Side-chain substitutions in a nanobody modelled against ThiJ

The target was the bacterial protein ThiJ, annotated as a thiamine biosynthesis protein: MRVLFPLPTHDFDPTESSIPWRALVDAGHEVVFATPDGRPSHADDRIISGRGFALWRQFLRAGVHARDTYAEMAASDAFQHPLRYDDLDLKAFDGVVLTGGHAPGMKSYLESPIVQALVAEHMRAGKPVGAICHGVLVAARARDPQTGRSVLHGRKTTALTRAQELTAWALTGLWLGSYYRTYPKTVQDEVTEALASPDDFISGPFSIRREGPRKPGIGFVVRDRNYVSGRFYVDAYRFAEAYLDIIQTRAA

The starting binder was a nanobody of 124 residues: QVQLVESVGGLVQPGDSLRLSCAASGPTFNSYHMAWFRQVPGKEREFVSHISRSGFTYYADSVEGRFTISRDSAKRTVYLQMNTLAPEDTAAYYCAAHKGFALYYADPSSYDSWGQGTLVTVSS

Residues are numbered sequentially along each chain, not by an antibody scheme. All structures and binding effects here were computed, not measured, and may be mistaken.

The site comprised helical stretches of the target around R22 and D26, H65 and E72, and Y237 and E241, together with a loop running from E211 to P216. The binder's CDR2 lay against target R22 and D26, its CDR3 reached from target A23 to the loop, and its framework E44 formed a salt bridge with target R214. Each step made substitutions in the baseline, the best design up to that point.

In the first step, the Y58T, Y104A and D107E form of the binder was predicted to grip the target less tightly. Binder Y104 had hydrogen-bonded to target E211 and the R238 backbone while resting on Y237, and alanine offers neither that reach nor a hydroxyl. Binder Y58 had only grazed target R22 and H65, and D107 had leaned on target R214. No reliable pose emerged, so the new contacts were unknown.

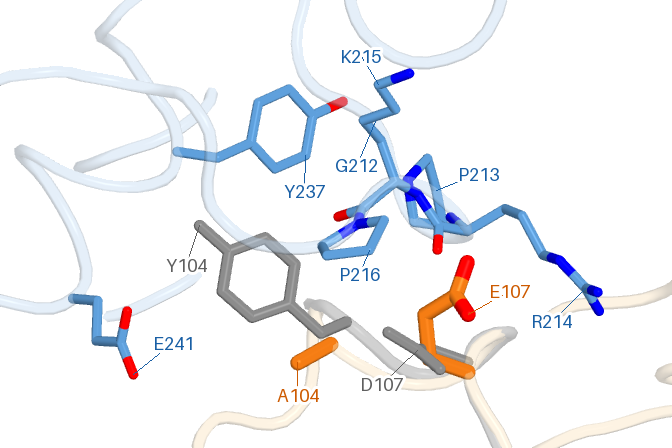
Y104A and D107E laid onto the earlier pose near target P213, R214 and Y237, with old side chains gray, new ones orange and target residues blue. Dashes in these pictures mark polar contacts in a single prediction; the text counts only contacts that most of the models share.

Next, Y58Q, F101L and A106F were predicted to make the nanobody bind far worse. Binder F101 had covered target A23, A240, E241 and L244, while A106 had sat against target P213 and R214. Leucine shrank the first side chain and phenylalanine greatly enlarged the second, but without a dependable pose the loss could not be traced.

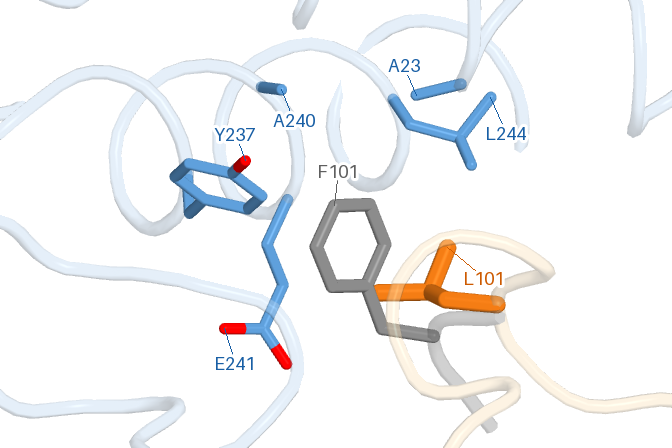
F101L beside target A23, A240, E241 and L244.

With Y58P, F101E and Y104S, the modelled interaction was severely undermined. The variant could not be placed with confidence. Glutamate at binder position 101 would have brought a negative charge toward target E241, serine was probably too short to replace the bonds of Y104, and proline may have distorted the backbone at 58.

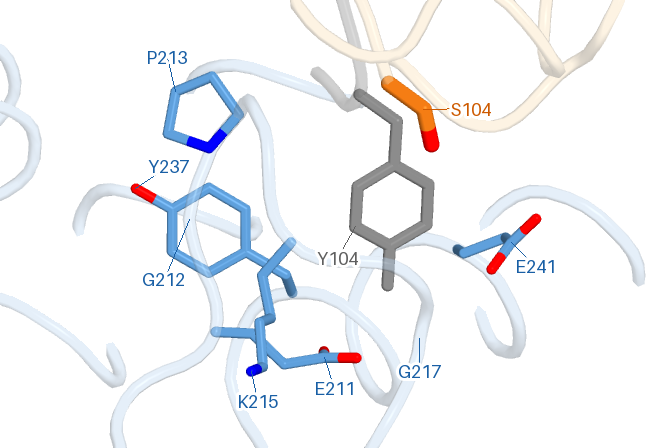
Y104S laid onto the earlier pose near target E211, P213 and Y237.

Under S54N and Y105L, the interface was expected to become much weaker. Binder S54 had hydrogen-bonded to the side chain and backbone of target D26, and Y105 had rested on target H65 and P213. No settled pose showed whether the longer asparagine or the loss of the ring mattered more.

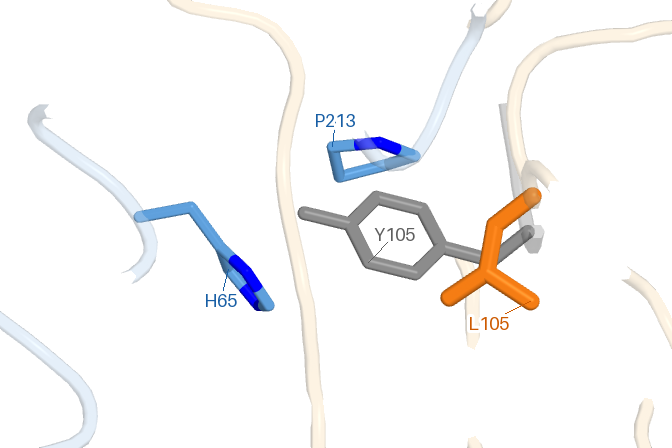
Y105L laid onto the earlier pose beside target H65 and P213.

The A102E and Y104N form was computed to hold the target far less tightly, and its position was again uncertain. Binder A102 had lain at the edge of contact with target D26, where a glutamate might be repelled. Asparagine kept position 104 polar but lacked the ring that had met target Y237.

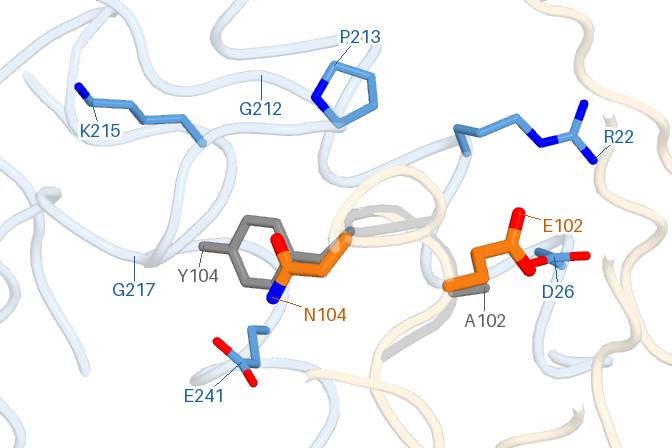
A102E and Y104N laid onto the earlier pose near target D26, P213 and E241.

S54A with A106M was predicted to improve binding. Binder A54 gave up serine's hydrogen bonds and simply packed against target D26, so those bonds were evidently dispensable in this pairing. M106 kept the backbone hydrogen bond to target P213 and the packing on P213 and R214, which a long, flexible side chain may cover better. CDR2 also gained contact with target V25 and A27, although CDR3 lost some packing. Neither substitution could be credited alone, and both entered the baseline.

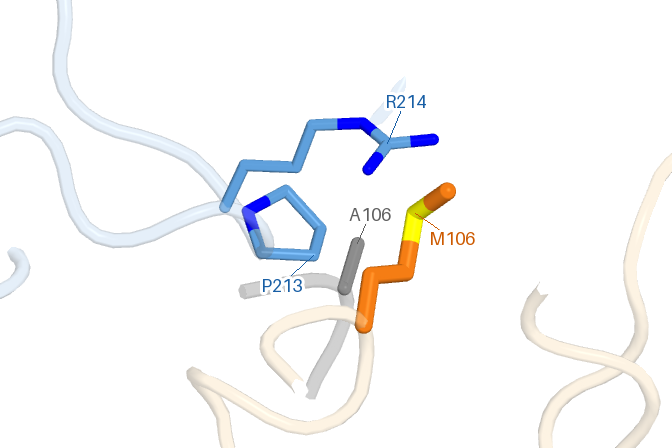
A106M against target P213 and R214.

Owing to F101S and Y104L, the predicted interaction was undermined. Binder F101 had been touching target A23, Y237, A240 and E241, whereas serine reached only E241. L104 shifted onto target P213 and P216, giving up the Y237 contact and the hydrogen bond to E211, which leucine's side chain cannot make. The baseline stood.

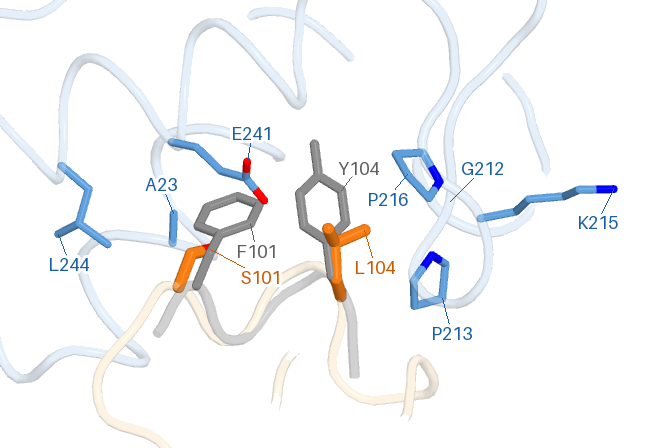
F101S and Y104L among target A23, P213, P216 and E241.

Under A54S, Y58S and L103W, the modelled interface became far weaker. The first restored the original serine beside target D26. In this baseline, binder Y58 had hydrogen-bonded to target R22 and D26, and L103 had nestled among target I19, R22, A23 and Y237. Serine may have been too short at 58 and tryptophan too bulky at 103, but there was no trustworthy pose to check.

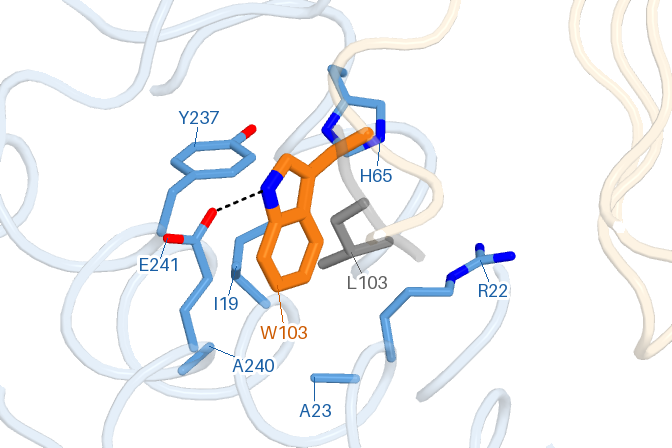
L103W among target I19, R22, A23 and Y237.

The R53H, Y104W and M106F form was predicted to grip less tightly. Binder H53 added a hydrogen bond to the target A27 backbone, and W104 spread over the target loop and Y237, bonding to E241 in place of E211. F106 still touched target P213 and R214 but lost the backbone bond, while L103 lost target I19. The larger rings may have displaced CDR3, which would explain why broader contact at 104 did not pay.

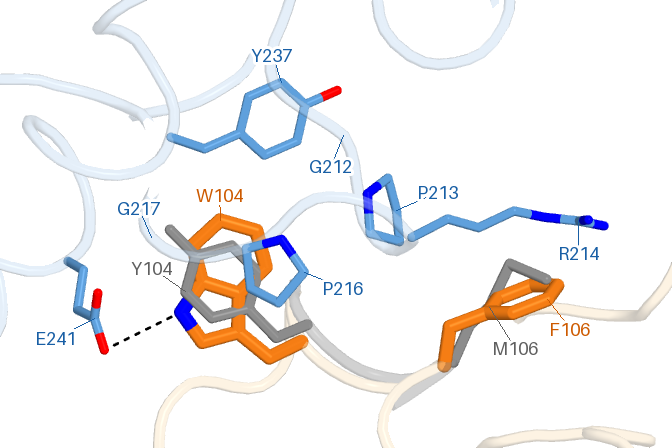
Y104W and M106F near target P213, R214, Y237 and E241.

R53K, F56H and S110L were predicted to make the binder engage the target better. Binder K53 kept the packing on target A27 and added a hydrogen bond to its backbone. F56 had lain across target R22, V25 and D26, whereas H56 packed on R22 and hydrogen-bonded to it, suggesting that a polar ring suited this charged surface. Binder Y58 moved its hydrogen bonding from target R22 to H65, and position 110 had no lasting contact before or after. All three were carried forward.

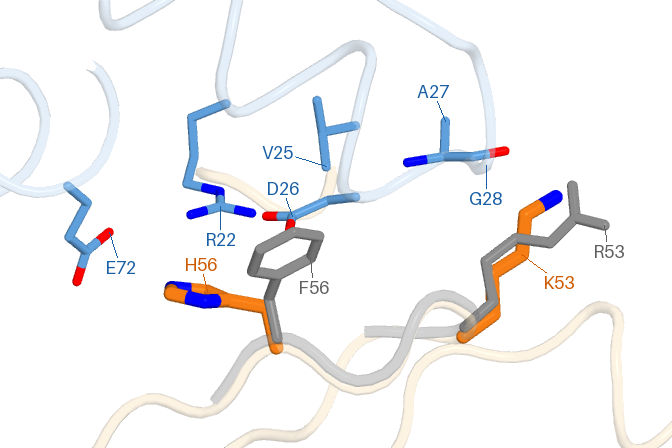
F56H and R53K near target R22, D26, A27 and E72.

As a result of F101W and D107G, the computed interaction was badly weakened, leaving no credible pose. Binder F101 had already spanned the patch from target A23 to L244, so tryptophan may have overfilled it. D107 had only brushed target P213 and P216, but glycine could have loosened CDR3.

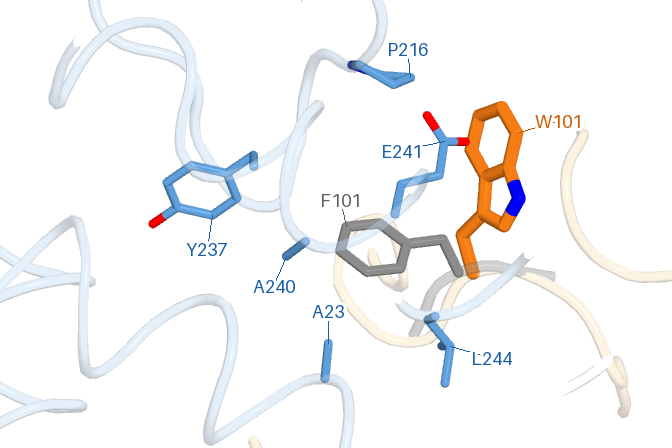
F101W beside target A23, Y237, E241 and L244.

Under F101V and P108V, the interface was expected to become stronger. Of the patch that phenylalanine had covered, binder V101 touched only target E241, and position 108 made no steady contact in either form. The gains lay elsewhere: binder A102 met target D26, Y104 bonded to the target R238 backbone, and D107 made a backbone hydrogen bond with target P213. A smaller side chain, the removal of a rigid proline, or both may have let CDR3 settle. This variant became the baseline.

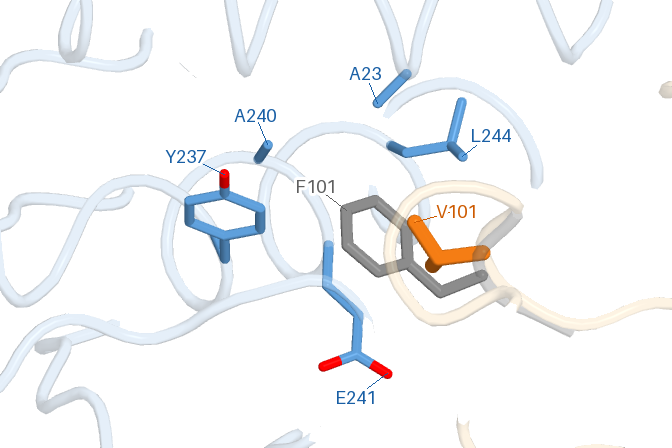
F101V beside target A23, A240, E241 and L244.

The S52D and V101A form was predicted to hold on far less tightly and had no clear pose. Binder S52 had packed against target D26, so aspartate would have set like charges side by side. Alanine at 101 may also have been too small to keep valine's contact with target E241.

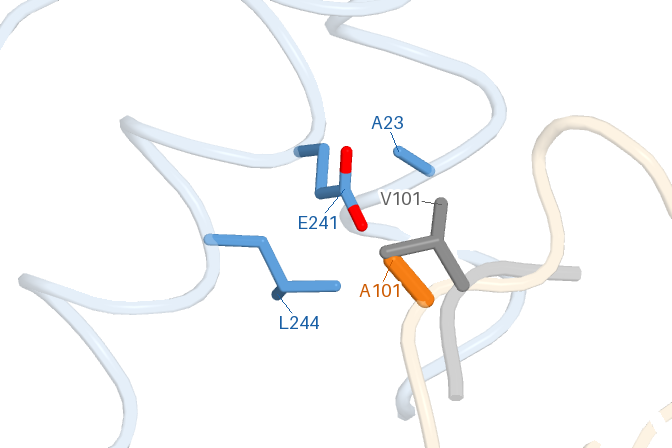
V101A laid onto the earlier pose near target A23, E241 and L244.

H56F with Y58D was computed to make binding far worse. Binder H56 had hydrogen-bonded to target R22 and E72, and phenylalanine lost both bonds despite packing across W21, R22, V25 and D26. D58 scarcely reached target H65, with which tyrosine had packed and hydrogen-bonded. Binder D107 also lost its backbone bond to target P213.

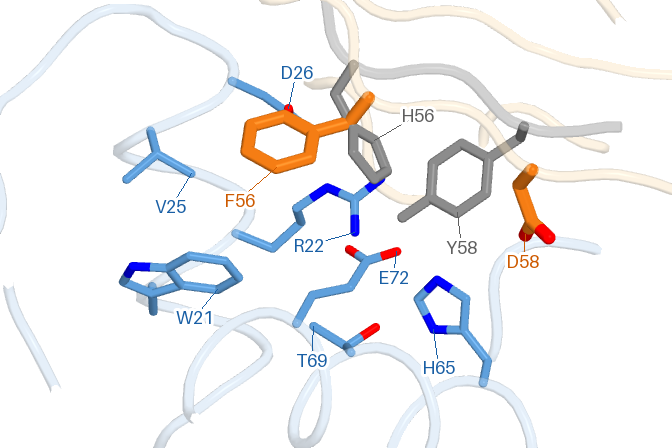
H56F and Y58D near target R22, D26, H65 and E72.

With S52F, Y104D and D107G, the predicted interaction was heavily undermined. No pose could be trusted, but each substitution posed a plausible problem. Phenylalanine at 52 might crowd target D26, aspartate at 104 would replace a hydrogen-bond donor with a like charge near target E211, and glycine might unsettle the hold of position 107 on target P213 and P216.

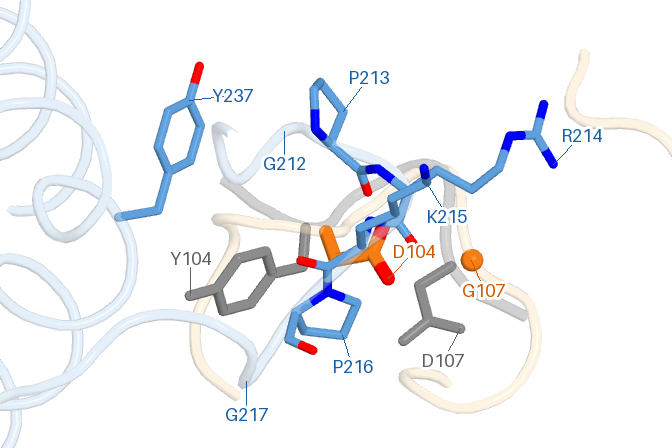
Y104D and D107G laid onto the earlier pose near target P213, P216 and Y237.

Under H56F and M106A, which both restored starting residues, the modelled interface became much weaker. Binder F56 again traded the hydrogen bonds to target R22 and E72 for nonpolar contact. A106 kept its backbone bond to target P213 but no longer touched R214, and Y104 and D107 both lost target P216. This supported the value of histidine and methionine without separating their contributions.

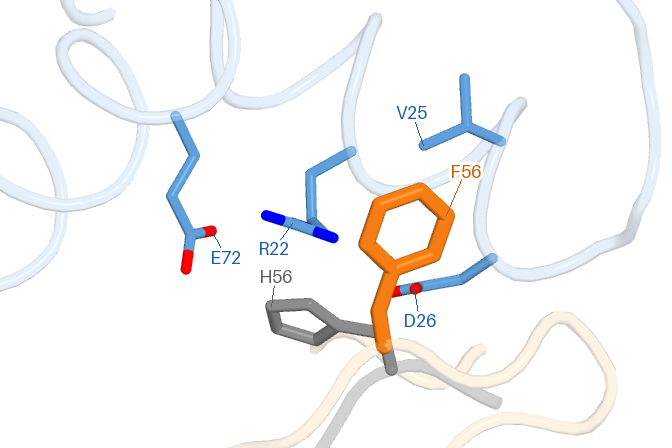
H56F beside target R22, V25, D26 and E72.

The best design carried R53K, S54A, F56H, F101V, A106M, P108V and S110L. It was predicted to bind far better than the start, with moderate confidence in its modelled interface. Its sequence was: QVQLVESVGGLVQPGDSLRLSCAASGPTFNSYHMAWFRQVPGKEREFVSHISKAGHTYYADSVEGRFTISRDSAKRTVYLQMNTLAPEDTAAYYCAAHKGVALYYMDVSLYDSWGQGTLVTVSS

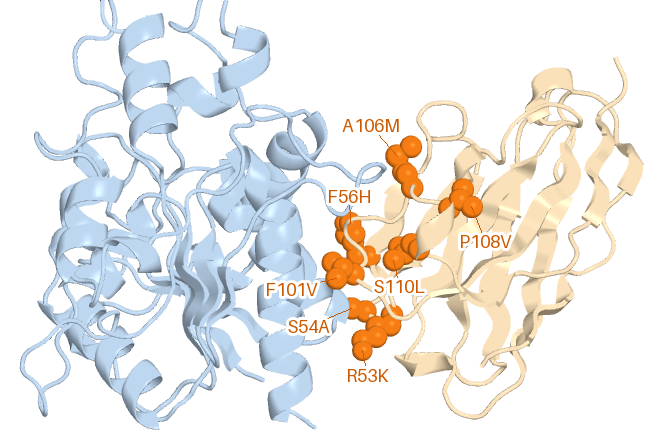
The final complex, with the target pale blue, the binder pale orange and side chains that differ from the start shown as orange spheres.

Because substitutions always came in groups, preferences at single positions remain inferences. In CDR2, the predictions favored small, uncharged residues at 52 and 54 against target D26, lysine at 53 on target A27, and polar rings at 56 and 58, with histidine bonding to target R22 and E72 and tyrosine to H65. In CDR3, they favored valine at 101, accompanied by valine at 108, and leucine at 103 between target I19 and Y237. They also favored Y105, M106 and D107 along the target loop, with backbone bonds from 106 and 107 to P213. Y104 linked target E211, Y237 and R238, and every variant that replaced it, or Y58, fared worse. The predictions argued against new acidic side chains near target D26, E211 or E241, large rings at binder positions 52, 103 and 106, tryptophan at 101, and glycine at 107.